The target is a bacterial SRPBCC family protein.

Target sequence: MIVDAQVTIQAPRAAVWAAVADIEHSASMVSGILGIEIVERPAVGLTGLRRRETRDFFGKPATVEKWITEAAEGAYYRTRAESDGCVFLATMQVVDGADGTTILSTVHDSQPVNLGARLMMLPMGLLFKRVARKALRRDIRAAVEEPGRHAIH

Starting minibinder sequence: MSEEEIREIAYEFQNALDEIDDYRMDLIEGLQRGDGEEVERVLREMRAFADRLARQLRELGVDVSVRLS

Folding the sequences together gives this model.
């Protein structure tokens, strides 16, 4: 199942990139993140950065290990995590938008690695789509089909 | 836009999508164990999460587009 989301930020691409590439800093600004521990730091760039992230999940701490498998400075990075027969891939991308803005795009992709996981993901994906579409339609003005063309205010 | 405002929008946006992955993992685990009460709890919380996500992004004053495939 793929979730593809975008937000337009009223700032130059370099400024948005500096924020999203500063991975450790998010723990100080996101209340749901209890901590981030760097497990492995590459000598150059982001590729190979491995972290252990602990989050408050329904009142209990949950820890997941994530690592950056691919990065292009100033453009994107891809993060991988694995759990219980699934591979989770998150691609974070920044591109220039209109009038000096930046489009921040995220694609989350859940890939089952075996038949049992594939069968479980189908009903979950349909249910999540229903719930997400209902909430987003009600509460957010979204450019569901043409992102960036509807970035206003 | 200040550096702090940029970080607030970017980090809350990224975190919201990371929480989607957390719900996916819990649902898979509950289904694998056959724990019907855990599955029902996770589904209930996904509904509350979707409502919370919409509110948080609206409070940041930005338009968001989402596509599910």

All structures and binding effects here are computed, and would need confirming by experiment.

## Design 1

Is this binder improved by A54E and R67K?

Result: It appears not; predicted binding barely changes. Binder E54 sits near the like-charged target D139, while K67 loses the salt bridge to target D4 but keeps their backbone hydrogen bond. Both changes seem tolerated, and the starting binder remains the parent sequence.

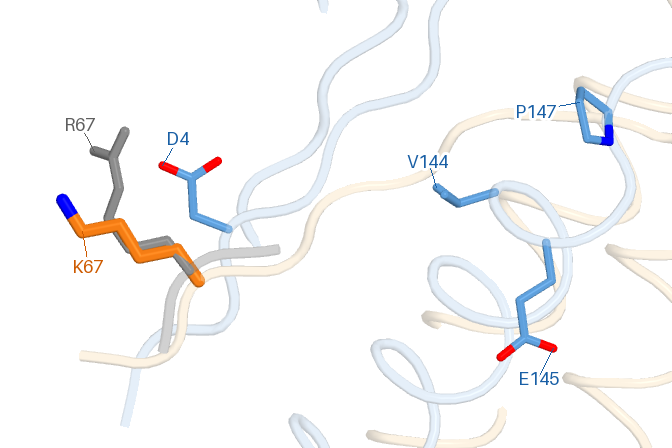
R67K near target D4 and E145, with the old side chain gray, the new one orange and target residues blue. These views use one predicted model apiece and draw its polar contacts as dashes; the text follows the consensus of the predictions, so the two can differ.

## Design 2

Suppose someone swaps in V62S. Is that an upgrade for binding?

Result: No, the prediction is more of a wash. This binder loop residue trades packing against target V7 for a backbone hydrogen bond with target T8. The binder shifts position, and its gains and losses may cancel.

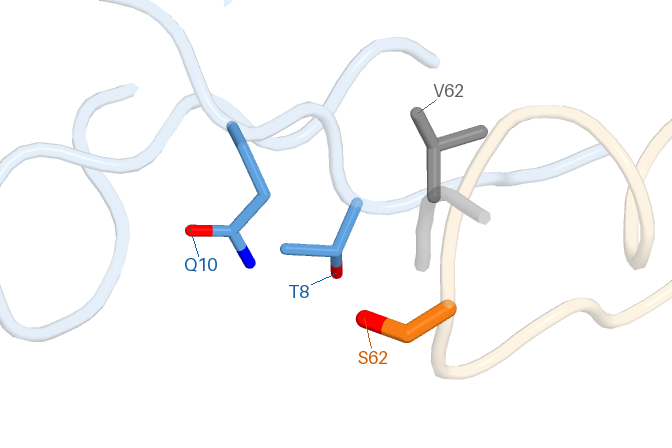
V62S near target T8 and Q10, with the old binder overlaid on the new pose.

## Design 3

Would you expect Y11I and R24N to destabilise the complex?

Result: Yes, it is predicted to be less stable. In the binder's first helix, isoleucine cannot reproduce Y11's hydrogen bonds to the backbone of target A19 and D22. The shorter N24 loses target M124 and a hydrogen bond to target S110. Either substitution could be responsible.

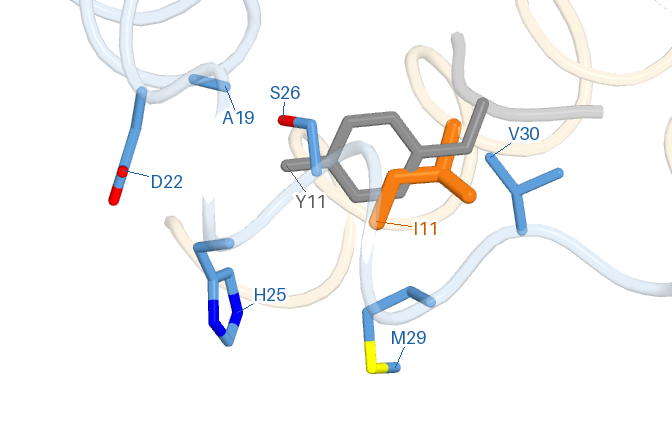
Y11I among target A19, D22, H25, S26, M29 and V30.

## Design 4

By your best estimate, does L53Y strengthen, weaken or preserve binding?

Result: Preserves it, by this computed estimate. L53, in the binder's second helix, has no consistent target contact. Tyrosine reaches target L136, but that apparently adds little.

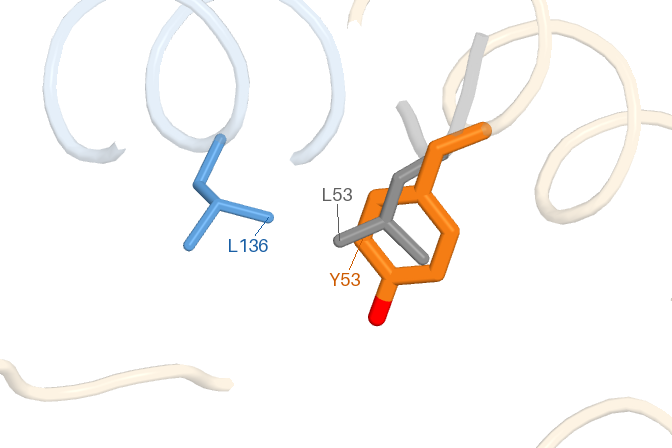
L53Y beside target L136.

## Design 5

Does R24M make the binder stick better to the target?

Result: No, predicted binding is worse. Methionine lies against target M1, M121 and F128 but gives up arginine's hydrogen bond to target S110. Binder Y11 also loses its hydrogen bonds to the target backbone, so the cost may not be purely local.

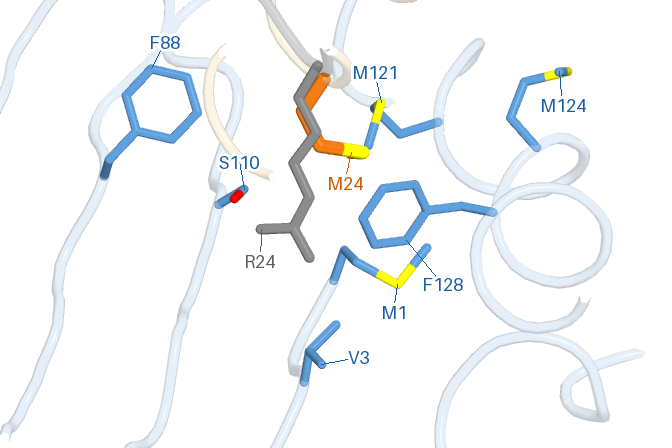
R24M among target M1, S110, M121, M124 and F128.

## Design 6

Is the binder improved by L43W and S65Y?

Result: It appears not; modelled binding stays about level. Binder position 43 moves from target L127 to F128 and A132. On the binder's strand, Y65 keeps the backbone hydrogen bond with target Q6 and adds packing there. Losses elsewhere, including binder I20's contact with target F128, may offset this.

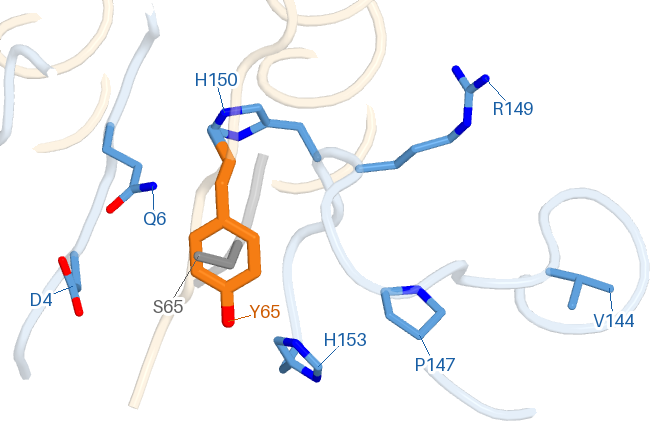
S65Y near target D4, Q6 and P147.

## Design 7

Suppose D21V and A50I go in together. Is that an upgrade?

Result: No, a predicted downgrade. Binder V21 still touches target F88 but cannot make aspartate's hydrogen bond to target H108. Binder I50 rests against target A132 and A135, which alanine only grazes. The lost bond may outweigh the added packing, though neither substitution is tested alone.

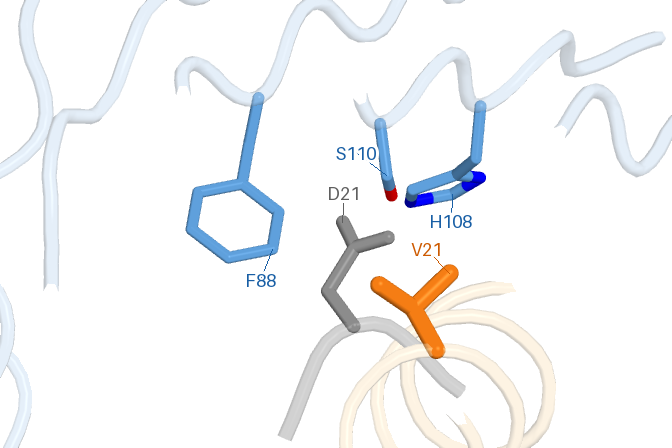
D21V beside target F88, H108 and S110.

## Design 8

Would you expect V66L to destabilise the complex?

Result: No, predicted stability is about the same. This binder strand position loses target A5 but keeps target L136, suggesting that either hydrophobic side chain serves.

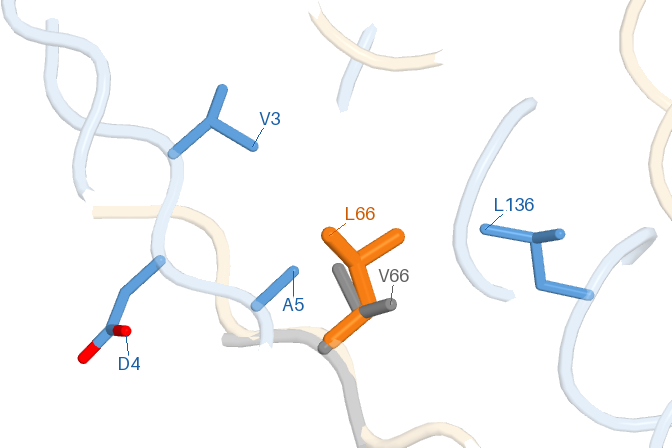
V66L near target V3, D4, A5 and L136.

## Design 9

What is your estimate: do E8L and A54I strengthen, weaken or preserve binding?

Result: They are predicted to preserve it. Binder position 8 only brushes target M29 with either side chain. Binder I54 keeps target D139 and adds I140, without evident benefit.

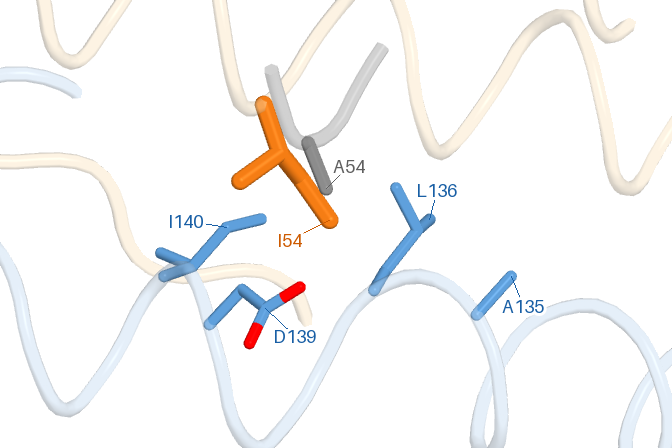
A54I near target A135, L136, D139 and I140.

## Design 10

In your view, does N15F help the binder stick?

Result: No, it makes predicted binding worse. In the binder's first helix, N15 touches target V30 and hydrogen-bonds to target R55. Phenylalanine extends the packing to target G32 and I33, which apparently does not repay the lost polar bond.

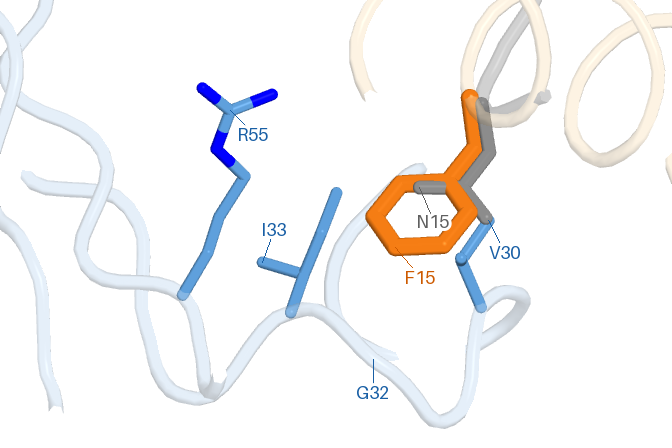
N15F among target V30, G32, I33 and R55.

## Design 11

Is the binder improved by L31Y?

Result: It appears so; predicted binding is far better. Late in the binder's first helix, tyrosine contacts target M120, as leucine does. Nearby, binder R24, M25 and L27 gain contacts with target M121, V64 and M120, respectively. The larger ring may help seat the helix, though the contacts do not fully explain so large a gain. This design becomes the parent sequence.

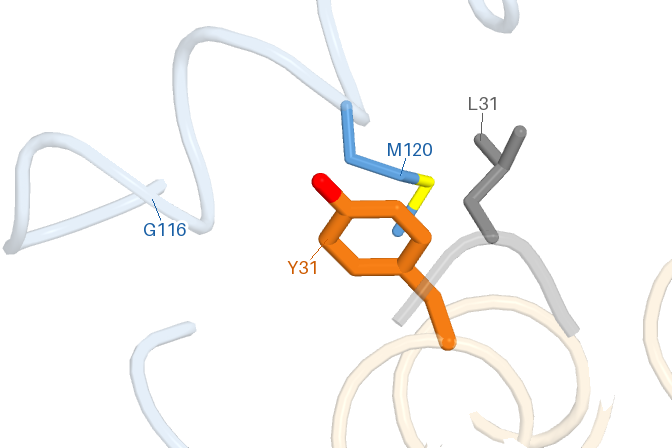
L31Y beside target G116 and M120.

## Design 12

Suppose someone adds L43I. Is that an upgrade for binding?

Result: No, it is modelled as a downgrade. In the new parent sequence, binder L43 leans on target M124, whereas isoleucine makes no lasting target contact. Branching closer to the backbone may put the target out of reach.

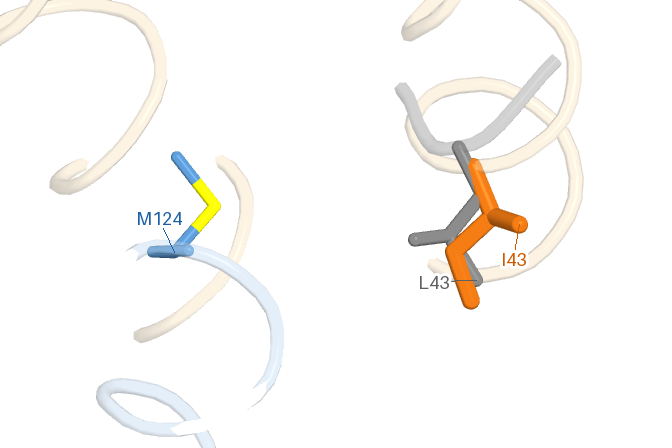
L43I near target M124.

## Design 13

Would you expect S69W to destabilise the complex?

Result: Yes, predicted stability falls sharply. The binder's last residue loses its backbone pairing with target I2, instead packing against it and making a backbone hydrogen bond to target K129. The bulky ring may unsettle the strand's end, and binder Y11 also loses its bond to target D22.

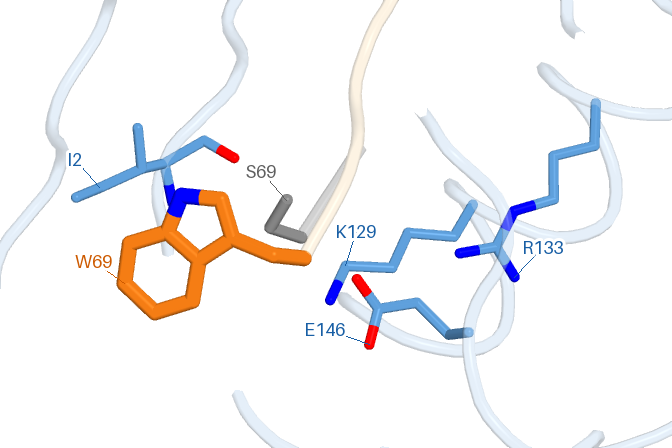
S69W near target I2, K129 and R133.

## Design 14

By your best estimate, do Q32M and L68F strengthen, weaken or preserve binding?

Result: They weaken it greatly, by this prediction. Binder M32 gives up glutamine's contact with target D84 and only skims target M120. Binder F68 keeps target K129 and R133 while adding V3, F128, A132 and L136. More contacts need not mean a better fit, and these do not reveal which substitution does the harm.

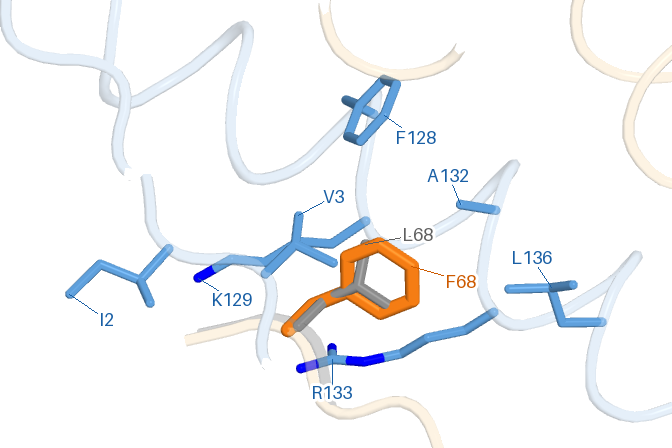
L68F among target V3, F128, K129, A132, R133 and L136.

## Design 15

Do Q14Y and S69R make the binder stick better?

Result: No, predicted binding is far worse. Binder position 14 switches its hydrogen bond from target Y77 to R51 and loses target V20. Binder R69 keeps the backbone pairing with target I2 and adds a salt bridge to target D4. Tyrosine may fit poorly, but both designs that enlarge residue 69 fare badly, so either substitution could be at fault.

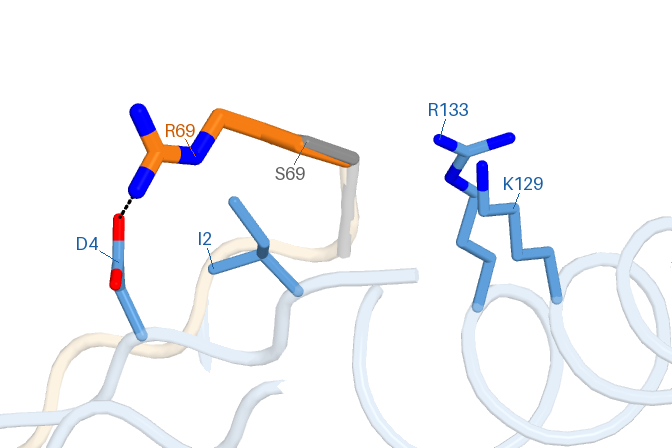
S69R near target I2, D4, K129 and R133.

## Design 16

Is the binder improved by R24I and R44G?

Result: It appears so; predicted binding improves. Binder I24 gives up target M1 and the S110 hydrogen bond, and nestles among the hydrophobic target F88, M121, M124 and F128. Binder position 44 has no consistent target contact before or after. Isoleucine may suit this patch, but hydrophobicity alone cannot be the reason, since R24M fares worse on the earlier parent sequence. Side-chain shape, binder Y31 or R44G could each matter. Both substitutions join the parent sequence.

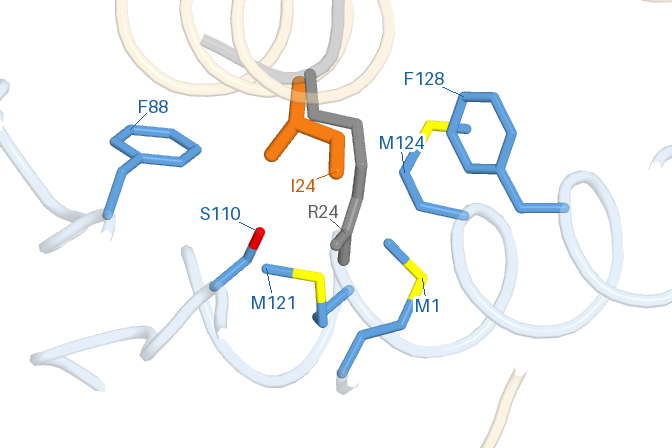
R24I among target F88, S110, M121, M124 and F128.

## Design 17

Suppose someone swaps in L17Y and I20H. Is that an upgrade?

Result: No, a large predicted downgrade. In the parent sequence, binder L17 fits against target V3, A5, T106 and H108, and binder I20 against target V3 and F128. The variant cannot be placed reliably on the target, so its contacts are unknown. Larger, more polar side chains plausibly disrupt this packing.

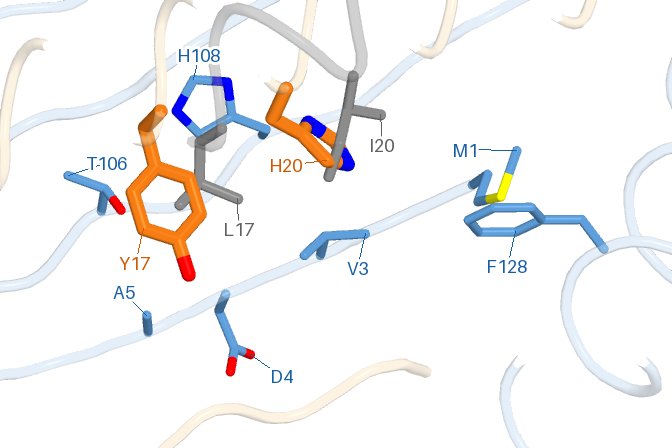
L17Y and I20H with target V3, A5, T106, H108 and F128.

## What the predictions favor

The best design carries L31Y, R24I and R44G, and is predicted to bind far better than the starting binder.

Final sequence: MSEEEIREIAYEFQNALDEIDDYIMDLIEGYQRGDGEEVERVLGEMRAFADRLARQLRELGVDVSVRLS

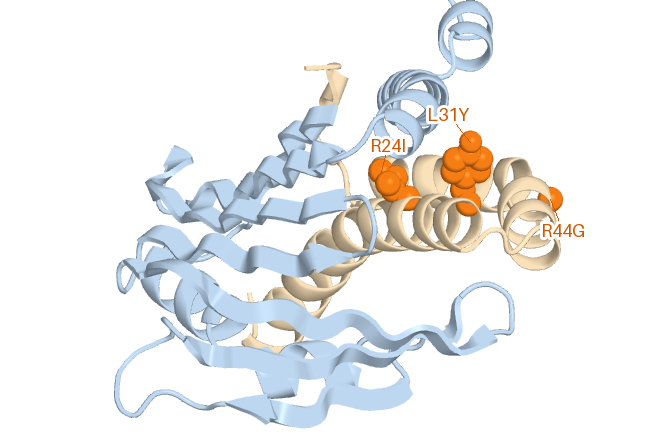
The final complex, with the target pale blue, the binder pale orange and side chains that differ from the start as orange spheres.

The binder's first helix carries much of the modelled interface. The predictions favor tyrosine at binder position 31, beside target M120, the only gain traced to a single substitution. They also favor aliphatic side chains at binder positions 17, 20 and 24, although that evidence comes from paired substitutions, and methionine at 24 fares poorly.

Along the same helix, they favor keeping hydrogen-bonding side chains: binder N15 for target R55 and, less certainly, binder Y11, Q14 and D21 for the target's A19 backbone, Y77 and H108, respectively.

Elsewhere in the binder, leucine is preferred to isoleucine at 43, while 53, 54, 62 and 65 to 67 tolerate the substitutions tried on the starting sequence. The binder's strand pairs with the target's first strand, in a shifted register in the final model, and the predictions favor leaving L68 and S69 at its end. They argue against adding bulk there, or giving up the hydrogen bonds at binder positions 11, 14, 15 and 21 for extra packing.